Target, dCTP deaminase from Candidatus Bipolaricaulota: MELCQGERPMISPFVPRQEGKPSYGLSSFGYDIRLGKRFLVPLGGVNAILDPVNFPREHFREIEADTVFELAPHSQVLAESVEVFHMPDDVLGVCWGKSSYARCGLLVNVTPLEPRWRGRLTLELANLSPLPIRLHVGMGIAQVVFFRGRRPLRGYDEKEAGGLYQDQPGVTFPR

Starting binder, a 66-residue minibinder: QEVFFVDLESPEEERKFMEAMQMIKNGASPEDILEFLERHGMEEVLEVFEEMFEDNPAFFEFLARQ

This is the structural model for those sequences.
């Protein structure tokens, strides 16, 4: 007996607008994604060099935070969305920060969600402020707007054989 | 419960959108990106990019110092 799998949703979980601090879910312009529990925090105090070609995984610590993560002044962290994405071949998403965190000095790197890409969105968060920023886990962290072509757009797996970050289960180190 | 899409109506619009995305990746200023979109009549994309830049004022200040 062949099991028929249904179409995978572009965004999972998908929820209607949830008012909160910060808000998340469906918006009139797109979708506000939530901050997940897992963080990669760079370790300080050594003469290590962060090299994107030879990423030094040993200089990061994975931590889990259930409700809040306090991002130290002038520091950065890798995090992830709660949502898992399955991008169609004719849709590109653009992710950027929410104004409430931007007013605190949080930089959220503007990130494309390319056609045919699958996985959780890795969030690159930097605190530009001299004060710590409280990140609320499970609440809104960034927003995504979706652009749709009439034909398949050039996608993630068309840039390379299969793409490097396809089907990632969580926060992903650079390769 | 339907996600909003900005529809790209023609191959020309798709190509210009992808050029604007490349400008972002290359660190072009928001002013240059918005001018590019306006020049090519990309009104819906322009509105979204204007909001993206307005939501991220610290990002603008950071890029301007580069």
């Amino acid at each position: 007996m062949e099991l028929c799998q249904g179409e995978r949703p572009m965004i999972s979980p998908f929820v209607p607008r949830q008012e909160g601090k910060p808000s998340y879910g469906l918006s009139s312009f797109g979708y506000d994604i939530r901050l997940g529990k897992r963080f990669l925090v760079p370790l300080g105090g050594v003469n290590a060099i962060l090299d994107p070609v030879n990423f030094p995984r040993e200089h990061f610590r994975e931590i889990e935070a259930d409700t809040v993560f306090e991002l130290a002044p002038h520091s950065q962290v890798l995090a992830e969305s709660v949502e898992v994405f399955h991008m169609p071949d004719d849709v590109l998403g653009v992710c950027w920060g929410k104004s409430s965190y931007a007013r605190c000095g949080l930089l959220v790197n503007v990130t494309p969600l390319e056609p045919r890409w699958r996985g959780r969105l890795t969030l690159e968060l930097a605190n530009l402020s001299p004060l710590p920023i409280r990140l609320h886990v499970g609440m809104g962290i960034a927003q995504v707007v979706f652009f749709r072509g009439r034909r398949p757009l050039r996608g993630y797996d068309e840039k390379e054989a299969g793409g490097l970050y396809q089907d990632q289960p969580g926060v992903t180190f650079p390769r | 419960q339907e996600v909003f899409f900005v529809d790209l109506e023609s191959p020309e619009e798709e190509r210009k959108f992808m050029e604007a995305m490349q400008m972002i990746k290359n660190g072009a200023s928001p002013e240059d990106i918005l001018e590019f979109l306006e020049r090519h009549g990309m009104e819906e994309v322009l509105e979204v990019f204007e909001e993206m830049f307005e939501d991220n004022p610290a990002f603008f200040e950071f890029l301007a110092r580069q």

The binder's short strand pairs with target residues F146 and R148, its first helix lies over target L92 and V94, and its later helices cover the region around target W96 and V110. All structures and effects on binding described here, however reasonable, are computed and not measured. Swapped positions belong to the binder, and the residues they contact belong to the target.

The first mutant swaps M to F at position 18, which packs against L92, and N to W at loop position 56, which rests on W96. Predicted affinity falls sharply. F18 only grazes L92 and W56 finds no stable partner, suggesting that the rings add bulk without fitting.

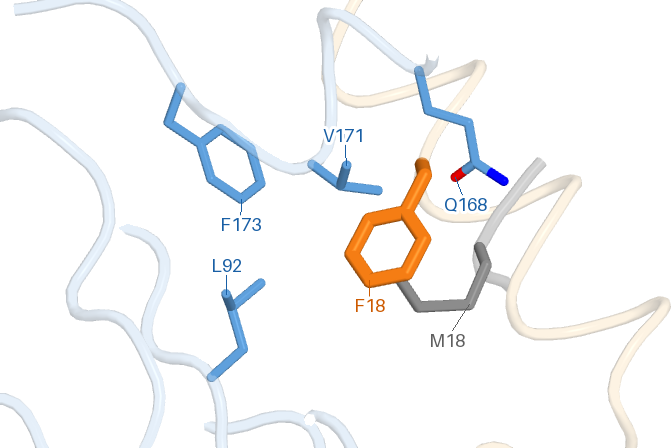
M to F at position 18 near target L92, with the old side chain gray, the new one orange and target residues blue. Here and below, any dashes link polar atoms that lie close in one sampled model; only those that persist from model to model count as bonds in the text.

E to R at position 9 replaces a residue whose backbone hydrogen-bonds to R150, while M to I at position 52 alters a contact with W96 and V110. The pair is predicted to impair binding. R9 hardly meets R150, possibly through charge repulsion, and the shorter, branched I52 no longer reaches V110.

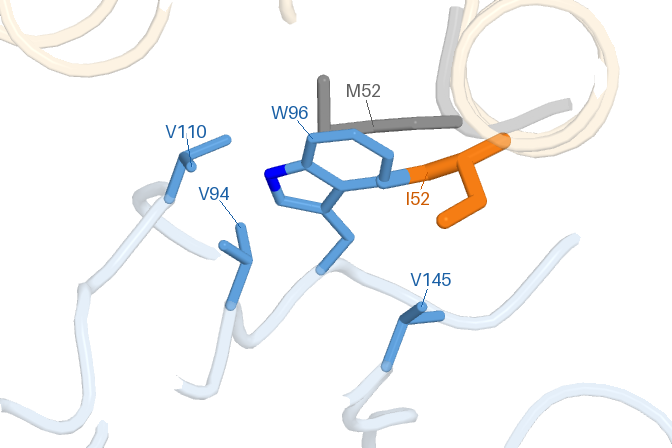
M to I at position 52, with target W96 and V110.

Next come V to K at position 48, which packs against W96, V145 and F147, and F to L at position 49, which also touches F147. The predicted effect is strongly negative. No reliable binding arrangement emerges, perhaps because lysine brings a charge into a hydrophobic patch.

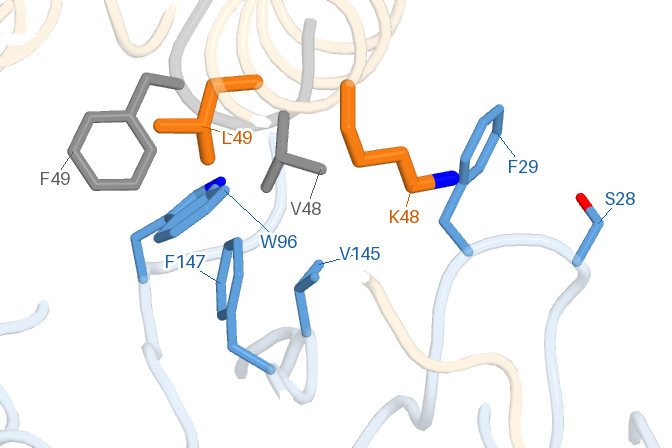
V to K at position 48 and F to L at 49, with target W96, V145 and F147.

Another mutant combines E to V at position 9, the partner of R150, with M to W at position 52, over W96 and V110. The modelled interface deteriorates greatly. V9 has no lasting contact. W52 keeps both partners, but binder V48 leaves F147, so the large ring may displace neighbouring packing.

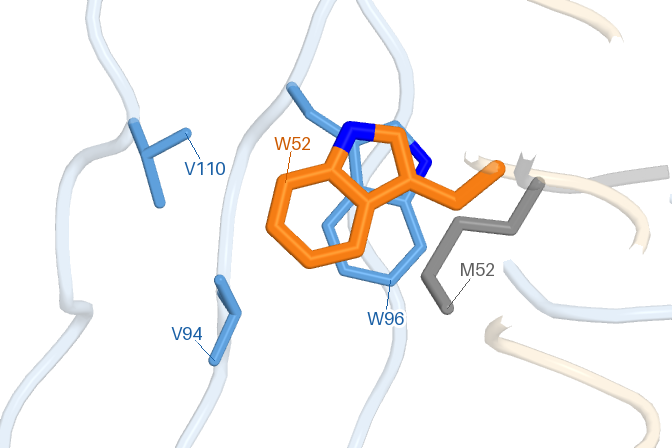
M to W at position 52, with target V94, W96 and V110.

E to K at position 51, which lies against F29, accompanies N to Q at position 56, beside W96. These swaps are predicted to boost binding, and the mutant becomes the current lead. K51 keeps F29, adds packing on W96 and hydrogen-bonds to Q143. Q56 hydrogen-bonds to the backbone of G97 and V108. Both side chains are longer than their predecessors, which probably brings these polar partners within reach.

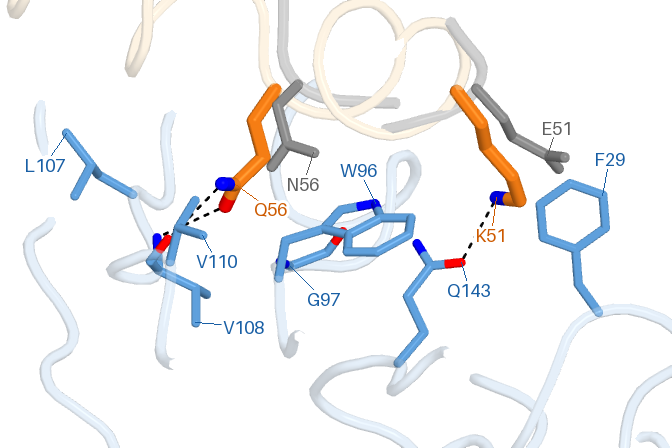
E to K at position 51 and N to Q at 56, with target F29, W96, G97, V108 and Q143.

In the first helix of this lead, F to Y at position 17 alters a contact with L92 and F147, and M to R at position 21 alters one with V94. Predicted affinity falls steeply. Y17 retains its partners, whereas R21 scarcely touches V94. A hydroxyl and a charge may both be costly on this nonpolar surface.

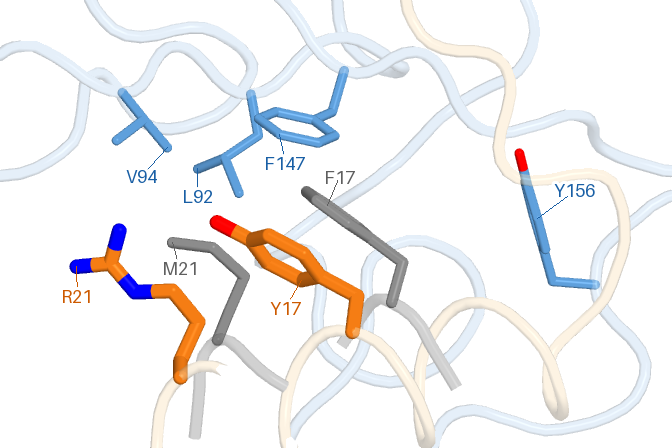
F to Y at position 17 and M to R at 21, with target L92, V94 and F147.

F to L at position 5, nestled among M10, V91, F146 and R148, is paired with E to L at position 9, which in the current lead forms a salt bridge with R150. This is predicted to diminish binding greatly. L5 loses M10 and V91, presumably being too small to span the site. L9 gains backbone hydrogen bonds, but its salt bridge is gone, as is that between binder D7 and R148.

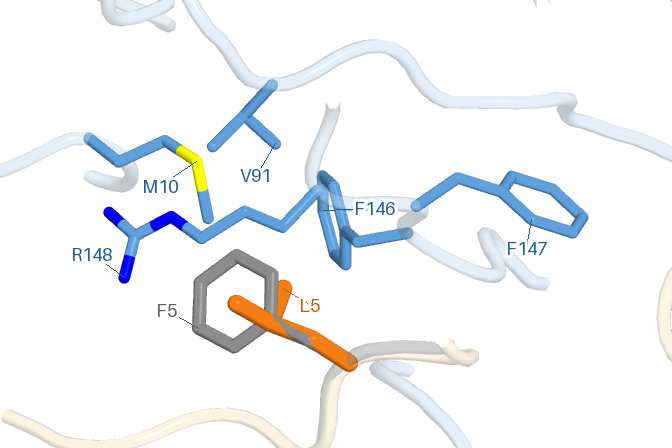
F to L at position 5, with target M10, V91, F146 and R148.

K to Y at position 51 and Q to Y at position 56 replace the residues that hydrogen-bond to Q143 and to the backbone of G97 and V108. The modelled interface deteriorates markedly. Y51 packs on F29 and Y56 on W96, G97 and A102, but ring packing apparently cannot make up for the lost hydrogen bonds.

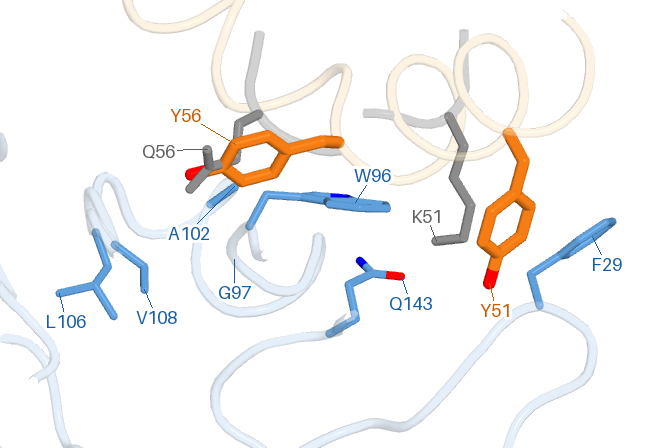
K to Y at position 51 and Q to Y at 56, with target F29, W96, G97 and Q143.

K to G at position 51 and M to E at position 52 change neighbours that both touch W96. The predicted effect is heavily negative. Neither new residue holds a contact, the binder shifts, and its D55 parts from W96 and Q143. Glycine may weaken the helix, and glutamate is probably ill suited to the nonpolar surface that methionine covered.

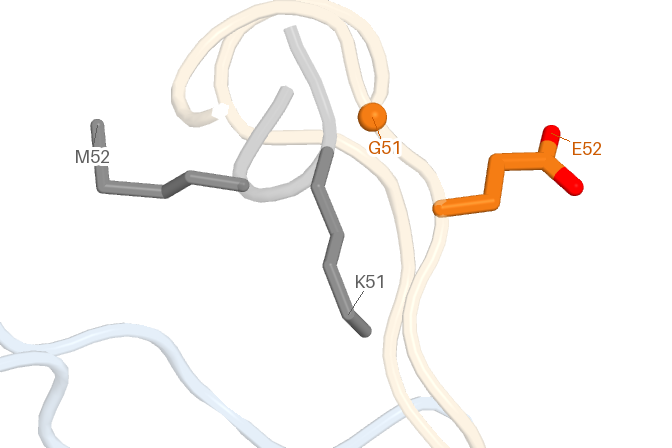
K to G at position 51 and M to E at 52, with the old binder laid onto the new pose and no target residue close enough to draw.

Within the binder's strand, V to L at position 6 and L to N at position 8 replace residues whose backbones pair with F146 and R148. Predicted affinity falls a long way. L6 now bonds only to R148, N8 moves along to R150 and R151, and binder F4 takes over pairing with F146. The strand seems to slip out of register, pulling binder F5 off M10 and V91.

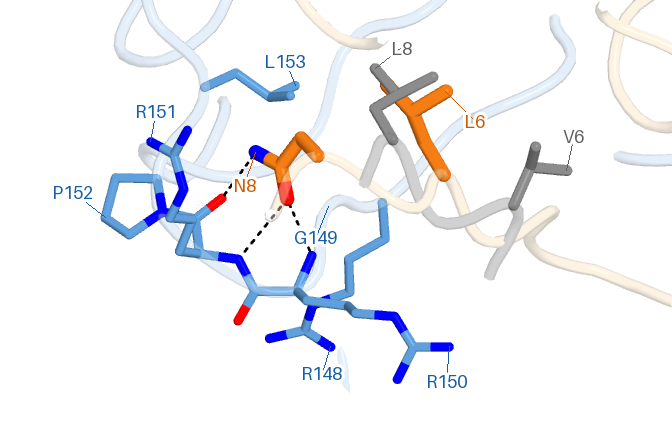
V to L at position 6 and L to N at 8, with the old binder laid onto the new pose near target R148, R150 and R151.

S to A at position 10, which only brushes R150, is combined with F to Y at position 17, against L92 and F147. The mutant is predicted to impair binding severely. It has no dependable pose, so contacts offer no explanation. Y17 is common to two poor mutants, which makes its hydroxyl a suspect, though it is never tested alone.

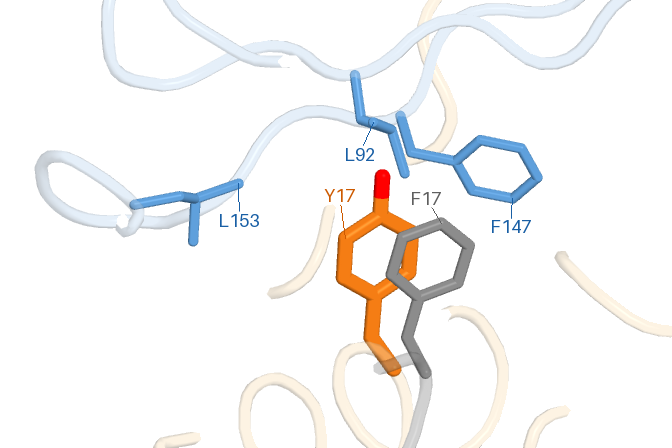
F to Y at position 17, with target L92, F147 and L153.

F to Y at position 5, among M10, V91, F146 and R148, comes with M to Y at position 21, on V94. Predicted affinity is essentially unchanged, and the current lead stays. Y5 preserves the contacts of phenylalanine, while Y21 keeps V94 and adds P112. Both sites appear to have room for tyrosine.

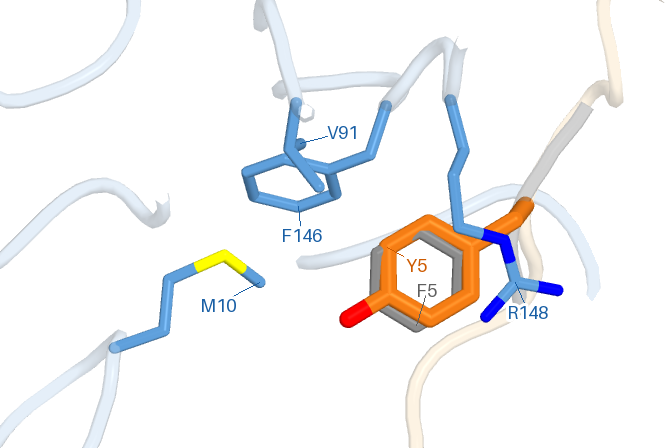
F to Y at position 5, with target M10, V91, F146 and R148.

M to W at position 52, over W96 and V110, is now tried with D to Q at position 55, which hydrogen-bonds to W96 and Q143. The predicted effect is negative. W52 keeps its partners, but Q55 loses W96, and binder K51 loses both W96 and Q143. The larger side chains probably crowd this polar network.

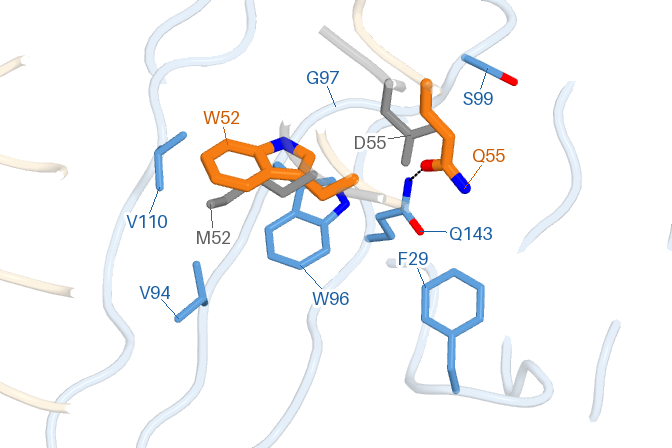
M to W at position 52 and D to Q at 55, with target W96, S99, V110 and Q143.

V to I at position 3, against F14 and F146, joins F to H at position 59, against L107, N109 and V110. The modelled interface is about as good as before, and neither swap is kept. I3 additionally reaches C4, M10 and I11, and H59 retains the old ring's partners. The extra contacts bring no evident net gain.

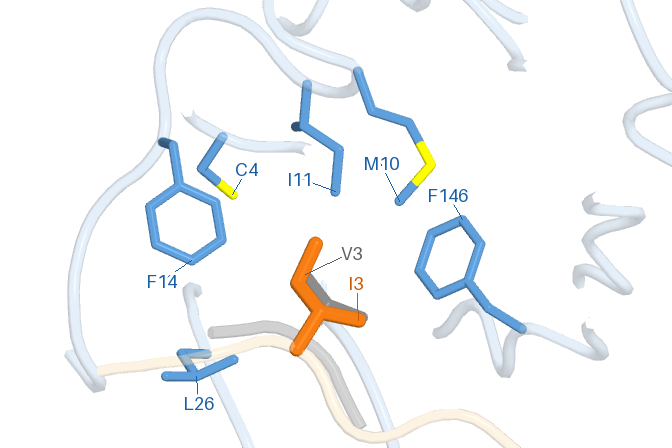
V to I at position 3, with target C4, M10, I11, F14 and F146.

M to L at position 21, on V94, is tested with D to Y at position 55, the partner of W96 and Q143. Together they are predicted to diminish binding substantially. L21 trades V94 for L92, and Y55 lies along G97, K98, S99 and A102 without the aspartate's hydrogen bonds. Either loss could contribute.

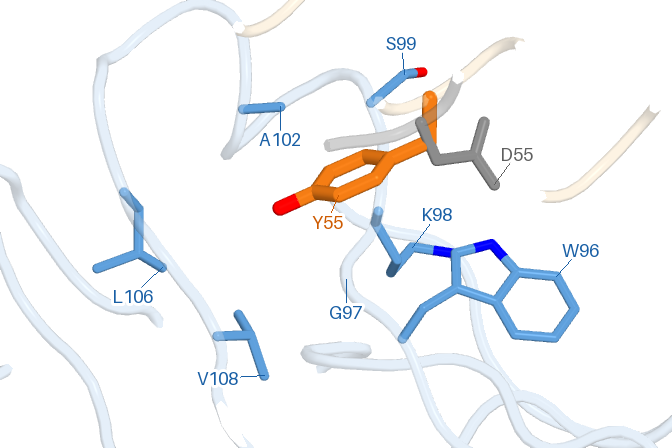
D to Y at position 55, with target W96, G97, K98, S99 and A102.

M to R at position 18, which in the current lead touches L92 and Y156, is combined with F to Y at position 59, on L107, N109 and V110. Predicted affinity rises, and both swaps are carried forward. R18 exchanges its packing for a salt bridge with E114. Y59 keeps the ring contacts and adds hydrogen bonds to N109 and the backbone of V110. These polar links plausibly explain the gain, although their separate shares are unknown.

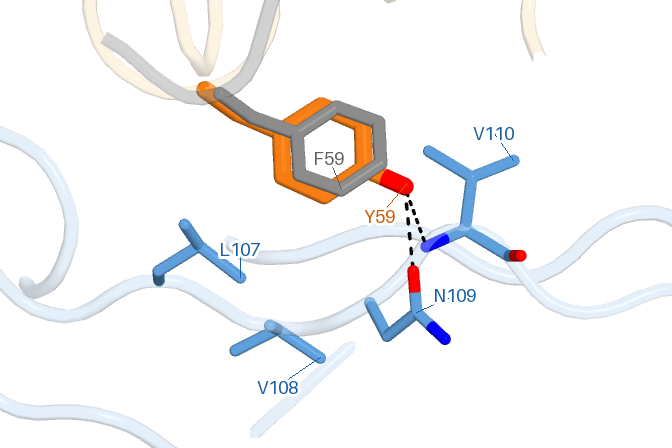
F to Y at position 59, with target L107, N109 and V110.

This mutant is the best design overall. It carries R18, K51, Q56 and Y59, has a confidently modelled interface, and is predicted to bind far better than the start.

Final binder: QEVFFVDLESPEEERKFREAMQMIKNGASPEDILEFLERHGMEEVLEVFEKMFEDQPAYFEFLARQ

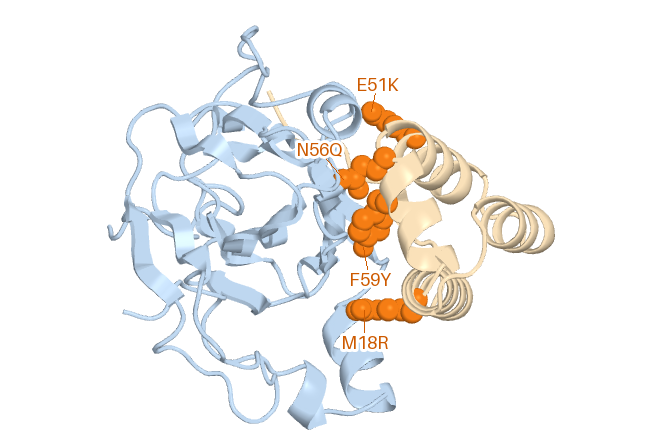
The whole final complex, with the target pale blue, the binder pale orange and side chains that differ from the start as orange spheres.

For this target, the predictions favor a binder strand held in register against F146 and R148 by V6 and L8, with acidic residues at positions 7 and 9 facing R148 and R150. They favor an aromatic ring at position 5 and nonpolar F17, V48 and M52 over the target's L92, F147, W96 and V110, with methionine or tyrosine at position 21 covering V94. Around this core, they favor polar groups that reach specific target partners: R18 for E114, K51 for Q143, D55 for W96 and Q143, Q56 for the backbone of G97 and V108, and Y59 for N109 and V110. Because the swaps come in pairs, individual preferences remain inferences. With that caution, the predictions argue against charges at positions 21, 48 and 52, a hydroxyl at 17, loss of the acid at 9, and bulky rings at 18, 51, 52, 55 and 56.